# Substitutions in a minibinder directed at a GNAT family N-acetyltransferase

The target is a GNAT family N-acetyltransferase from Hyphomicrobiales. Its binding site spans a helical stretch from D60 to E71, strand residues including D74, N90, E92 and G102, and loop residues such as P48 and E166.

Target sequence: MKRVFTMPGDTQPVLTTERLMLRAFRLEDADTVSQLAGEWDVAHMMAPVPYPYPLSAAKDWIRSHRQCAIEGTDLTFAIWQGDTLIGSINIENRGDDTAGIGYWVGKEYWNKGYASEAVTETLSYAFGELGINLLLTDLFADNLASARVLEKAGFAFACEKSGWSEARQETCPKREYRLTQARWQAQKGLL

The binder has 65 residues and meets this site through its second and third helices and its C-terminal loop.

Starting binder sequence: SRTAELRRRVDDAYDEIQRRHGGDLGAMWKAAKAAAEELKREFADNPLLAFRIRLLFRRLFGSVF

Here is the predicted structure of the unmutated complex.
């Protein structure tokens, strides 16, 4: 692997947008994570999230973040709007300068452009700072809202697949989406 | 060491789950959850526990988001 994101020292960078701050979770955020990601309409669109979503699972998830960053397997950001935690976005290392992204936003914060804003900044960081050449992201096939967010950011449908949904307790269809650094650069020049 | 033991136990869980349940995502997921709960009971104070459990799921299922 030519570029593996690893944290220099012991702190994760903070990213900012017009309205958002993206920074590491703290363990005290777990209660809000459990509440926001534990809403059915959020939880069932993410493979690993159980329903109901216990506080202990949210704590375990947050506890994994530091070592994931140190080992370069994942870099996970909490999404803050002002003093309000509203969601999460992460970069998942897949090797060979390839990564994935995943995100969720609490239901009461949907339809305000927050997901698109967070995705746009994260693409700039992944392609511009981390040396990622290819992003691959998959969604449950019925997650039409997230598909539109990814398509607006420049992702294109690549293939069909299947995945387990912990909340739904079933294997569900998924769609994989793809964005190259070259395509991202080309569309950035048009904007 | 307890940390080396945790790593070995996760590797063993990966191998067993693949052997017994490979190709059945639901059965694999249920077995992975059961293994994770056992590891939580045995290694509760290990600072790498959450990371190793997450890595088990990553290896079995690829991206989990």

All structures and effects on binding described here are computed predictions, not measurements. Each mutant is compared with the template, the best design up to that point. Substitutions always refer to the binder.

## F65Y

F65, the last residue of the binder, rests against target G102 in the starting design. With tyrosine in its place, the modelled interaction is essentially unchanged. Y65 keeps G102 and also touches target M46 and Y103, but binder S63 loses its hydrogen bond to target E92. The gain and loss may cancel, and the template stays.

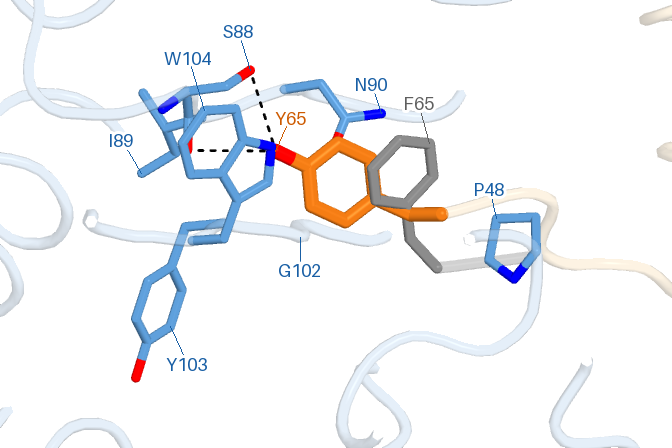
F65Y near target G102 and Y103, with the old side chain in gray, the new one in orange and target residues in blue. Throughout, dashed lines are the polar contacts of just the one model drawn; the text follows the consensus of the predictions, so the two can differ.

## F51G

In binder helix 3, F51 lies against target Q67, C68 and E71. Replacing it with glycine makes the modelled interaction much weaker, and no reliable pose emerges. Glycine removes the ring that covers this patch and also tends to destabilize helices, so either effect could be responsible.

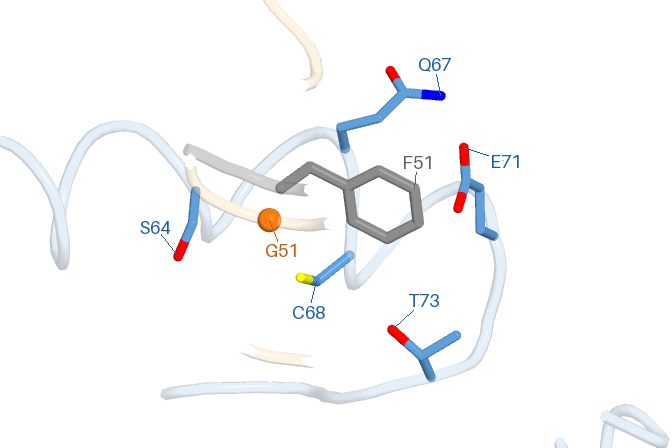
F51G beside target Q67, C68 and E71.

## R54L

R54, a turn further along helix 3, forms a salt bridge with target D74, hydrogen-bonds to S64 and packs against both of these and C68. The modelled interaction gets weaker with leucine, which only grazes the same residues. A shorter, nonpolar side chain probably leaves the D74 carboxylate without a partner.

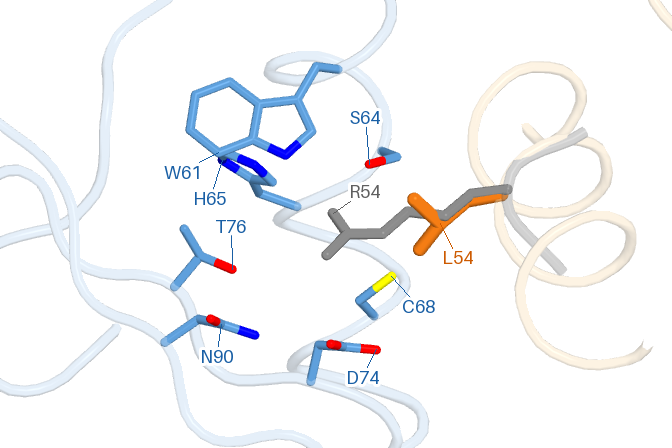
R54L with target S64, C68 and D74.

## A50Q

A50 of binder helix 3 sits against target R63 and S64. Glutamine here greatly weakens the modelled interaction. The mutant cannot be placed with confidence, which suggests that the helices approach too closely to admit a long side chain.

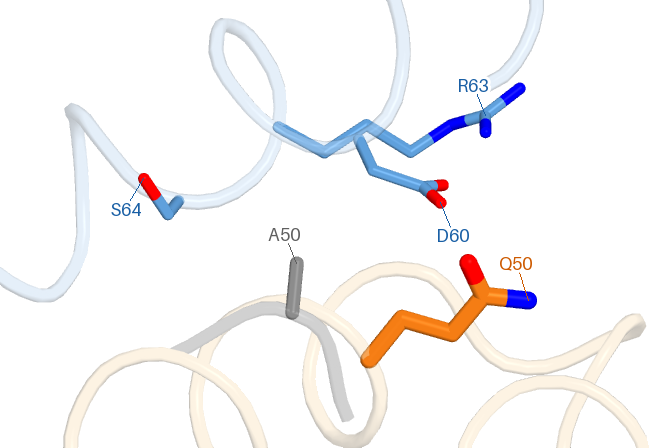
A50Q laid onto the earlier design's pose, near target D60, R63 and S64.

## P47A

Binder P47, in the loop before helix 3, has no persistent contact with the target. The alanine substitution leaves the modelled interaction about the same and is not kept. A47 makes no steady contact either, consistent with a position outside the interface, although binder F65 now touches target Y103.

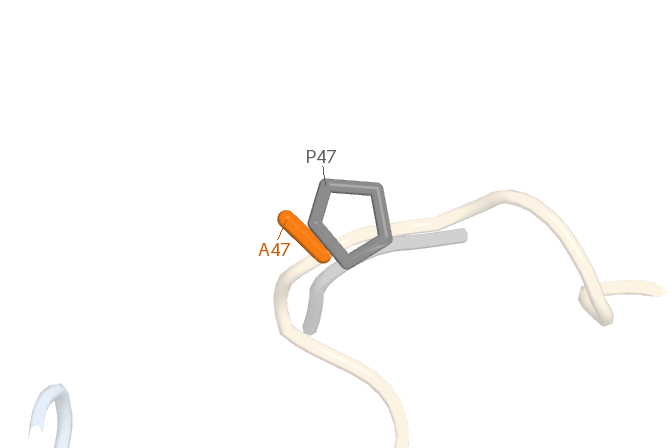
P47A, with no target residue close enough to be drawn.

## F65V

Valine replaces the terminal phenylalanine, which packs against target G102. The modelled interaction holds level, so the template remains the starting design. V65 still touches G102, implying that this contact does not need an aromatic ring.

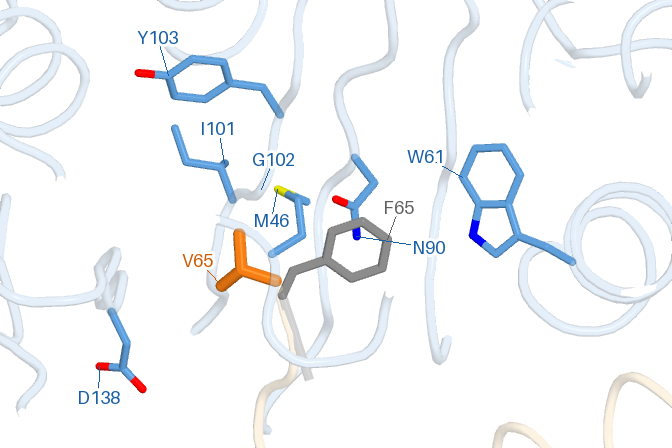
F65V near target I101, G102 and Y103.

## R58K

R58 in binder helix 3 forms salt bridges with target D74 and E92, packs against E92 and hydrogen-bonds to the backbone of T73 and N93. With lysine, the modelled interaction gets stronger, and this mutant becomes the template.

K58 retains the E92 salt bridge and the N93 backbone bond and touches target M1, while the links to T73 and D74 drop out. Its compact charged tip may fit the acidic site more easily, but the contacts alone do not explain the gain.

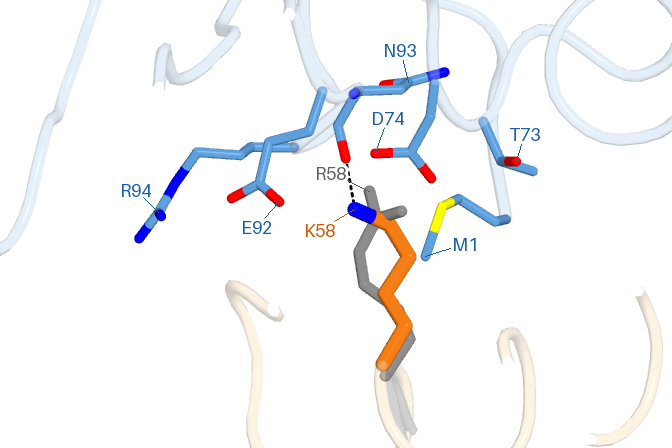
R58K among target M1, T73, D74, E92 and N93.

## K58T

The new K58, which contacts target M1, E92 and the N93 backbone, is changed to threonine. The modelled interaction becomes far weaker, with no dependable pose. Threonine is short, neutral and a poor helix former, and presumably cannot supply the charge that lysine and arginine both deliver to E92.

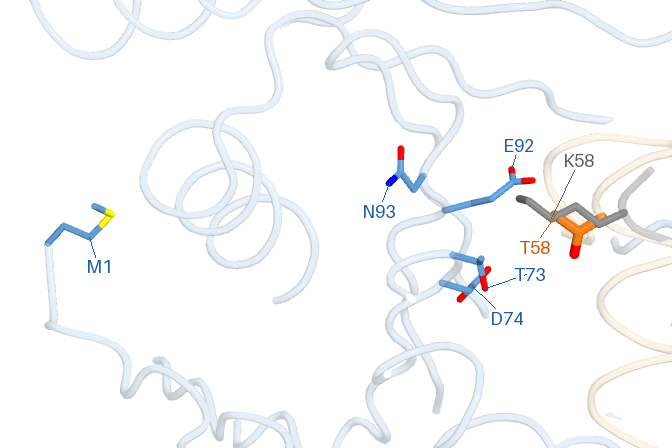
K58T near target D74, E92 and N93.

## F65N

In the R58K template, the terminal F65 lies against target M46, P48 and W104. Asparagine strengthens the modelled interaction and is carried forward.

N65 touches target G102 and hydrogen-bonds to N90 and E92. Elsewhere, binder W29 loses contact with target A47, and binder R54 loses its hydrogen bond to S64 and its packing on D74, though the salt bridge persists. The new bonds appear to outweigh these losses, probably because an amide can pair with polar strand residues as a phenyl ring cannot.

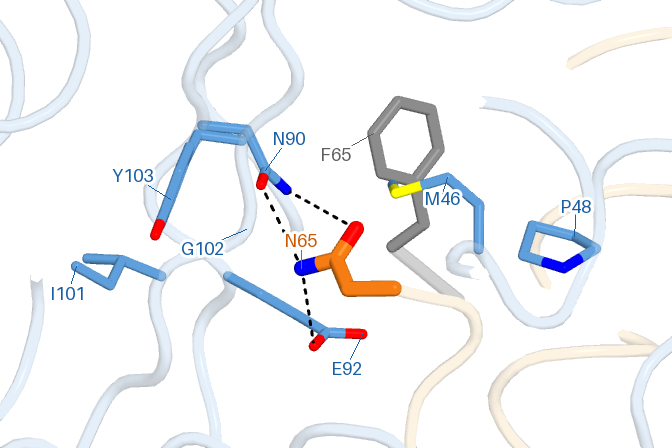
F65N with target M46, P48, N90, E92 and G102.

## N65P

Proline replaces N65, which bonds to target N90 and E92 and packs against G102. The modelled interaction weakens sharply. P65 merely brushes target P48 and W61, and binder K58 picks up a contact with target M1. Proline has no side-chain amide and constrains the backbone, which likely keeps the terminus from its polar partners.

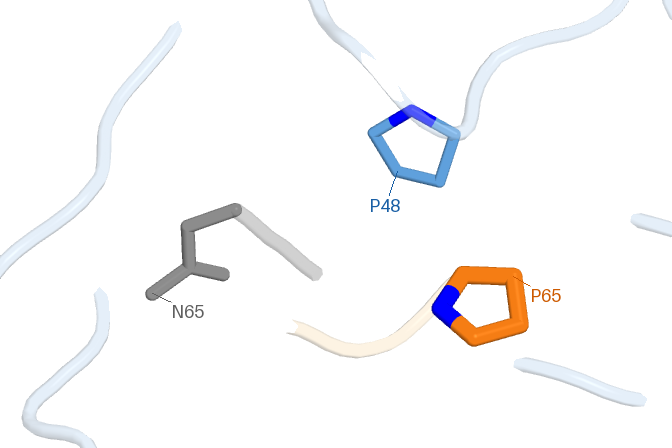
N65P near target P48, with the old binder laid onto the new pose.

## K58F

K58 of the template pairs with target E92 and hydrogen-bonds to the N93 backbone. Substituting phenylalanine makes the modelled interaction much weaker and leaves the pose uncertain. Considered alongside threonine, this suggests that bulk is no replacement for a positive charge at this acidic site.

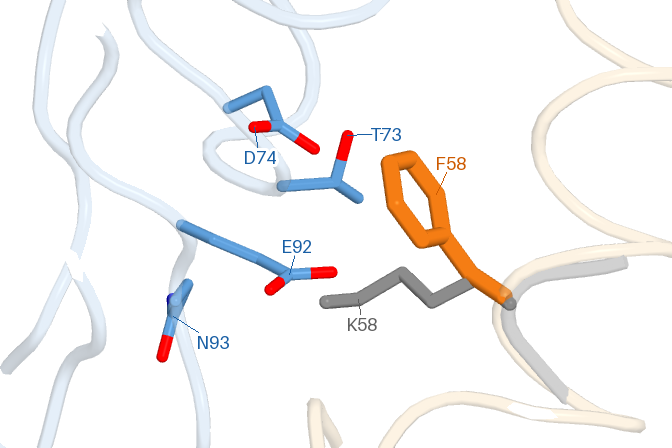
K58F laid onto the earlier design's pose, near target D74, E92 and N93.

## N65V

Valine now replaces N65, the residue contacting target N90, E92 and G102. The result is a far weaker modelled interaction without a trustworthy pose. Valine was neutral as a replacement for phenylalanine, but here it removes hydrogen bonds that phenylalanine never made. That difference, perhaps together with the change at position 58, may explain why the same residue fares differently.

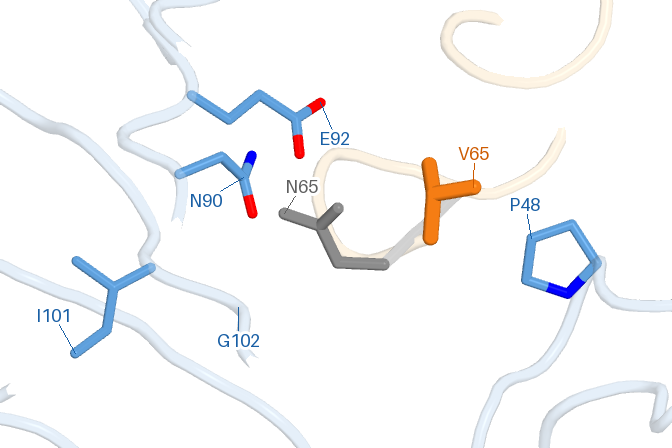
N65V beside target N90, E92 and G102.

## R54N

In the current template, R54 packs against target S64 and forms a salt bridge with D74. The modelled interaction is much weaker with asparagine, and the binder's placement becomes uncertain. Polarity alone seems insufficient, probably because asparagine is too short to reach D74.

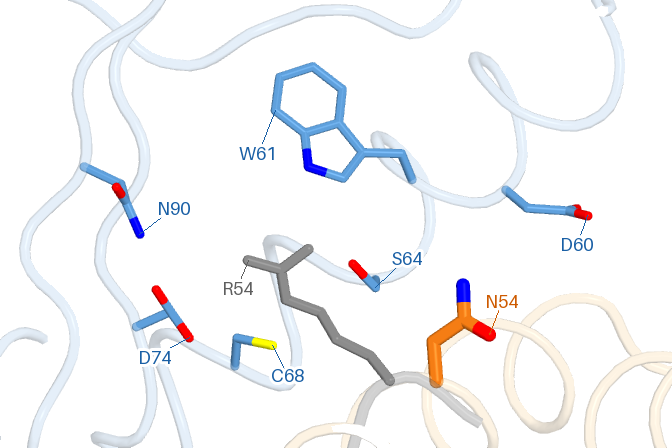
R54N laid onto the earlier design's pose, near target S64, C68 and D74.

## R54Y

The same arginine, with its contacts to target S64 and D74, is replaced by tyrosine. The modelled interaction scarcely changes, and arginine is retained. Y54 packs against target C68 and D74 and hydrogen-bonds to D74, while binder L25 loses contact with target S162. Unlike leucine and asparagine, tyrosine combines length with a hydrogen-bond donor, which may matter more here than charge.

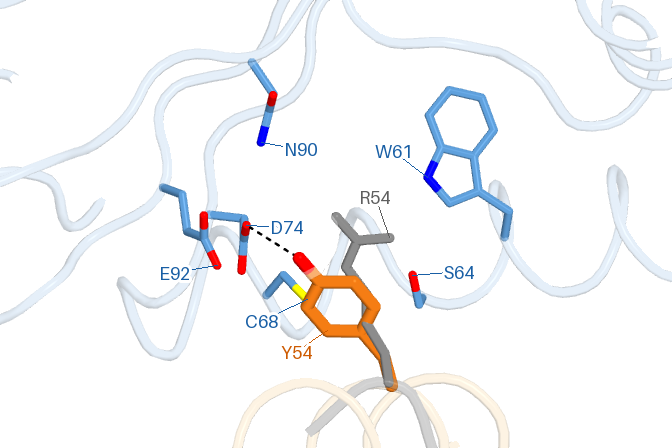
R54Y with target S64, C68 and D74.

## V64L

V64, in the binder's terminal loop, makes only glancing contact with target P48 and E92. With leucine, the modelled interaction gets stronger, and the mutant is adopted as the template.

The backbone of L64 hydrogen-bonds to target E92. Binder S63 also gains a hydrogen bond to target R94, and binder N65 a backbone hydrogen bond to K174. Since none of these involves the leucine side chain, the benefit is probably indirect: removing valine's branch next to the backbone may let the loop settle against the strands.

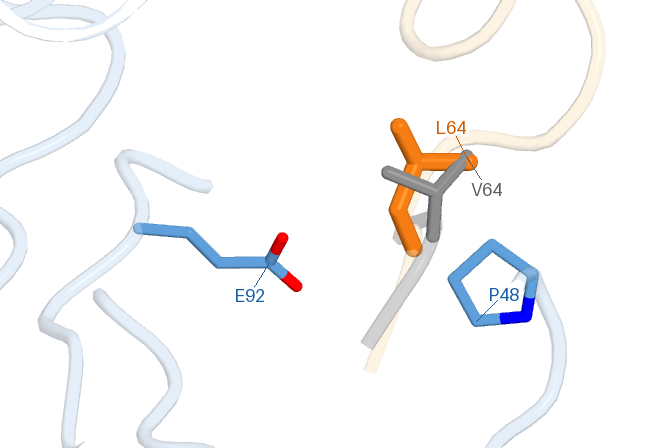
V64L near target P48 and E92.

## R54Y in the V64L template

Tyrosine again replaces R54, which still packs against target S64 and pairs with D74. The modelled interaction stays about the same, and the template is kept. Y54 lies against target S64, C68 and D74 and hydrogen-bonds to D74, supporting the inference that a long neutral donor can stand in for arginine.

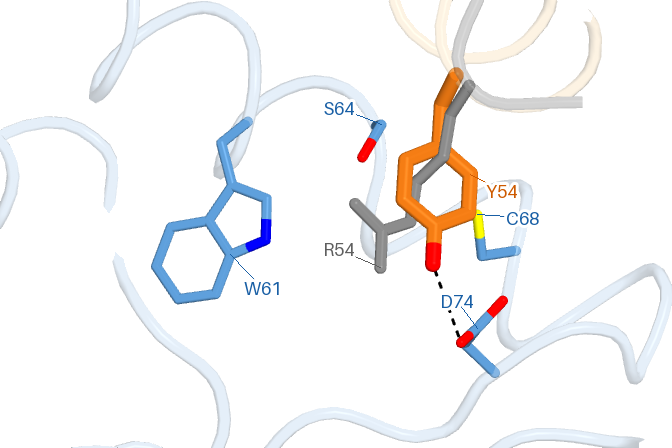
R54Y in the V64L template, with target W61, S64, C68 and D74.

## The final design and what the target favors

The best design carries R58K, V64L and F65N. Its modelled interaction is much stronger than that of the starting binder, and its interface is predicted with confidence.

Final binder sequence: SRTAELRRRVDDAYDEIQRRHGGDLGAMWKAAKAAAEELKREFADNPLLAFRIRLLFKRLFGSLN

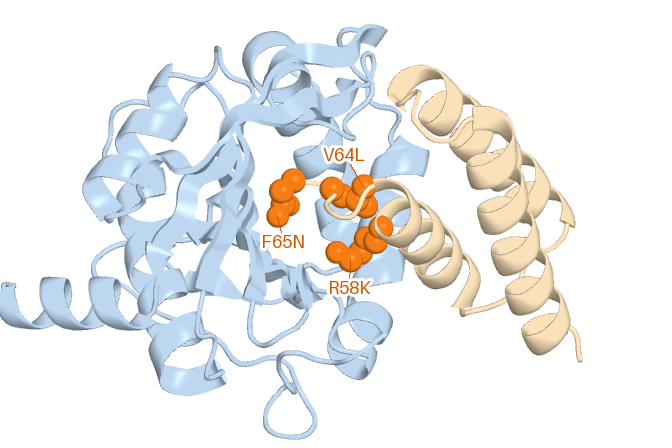
The whole final complex, with the target in pale blue, the binder in pale orange and side chains that differ from the start as orange spheres.

In binder helix 2, L25 touches target G163, W29 lies against P48, W164 and E166, and K33 and K40 form salt bridges with E166 and D60, respectively. Binder L48 touches target Q67. None of these positions was varied, so their preferences remain untested.

Along helix 3, the predictions favor a small residue at position 50 against target R63 and S64, and a large hydrophobic one at 51 over Q67, C68 and E71. Position 54 suits a long donor that reaches target D74, either arginine or tyrosine. Position 58 favors a positive charge, with lysine preferred, which in the final model pairs with both D74 and E92.

In the terminal loop, the predictions favor leucine at 64 and asparagine at 65, which together with S63 make hydrogen bonds to target N90, E92, R94 and K174. They disfavor glutamine at 50, glycine at 51, leucine or asparagine at 54, threonine or phenylalanine at 58, and proline or valine in place of the terminal asparagine.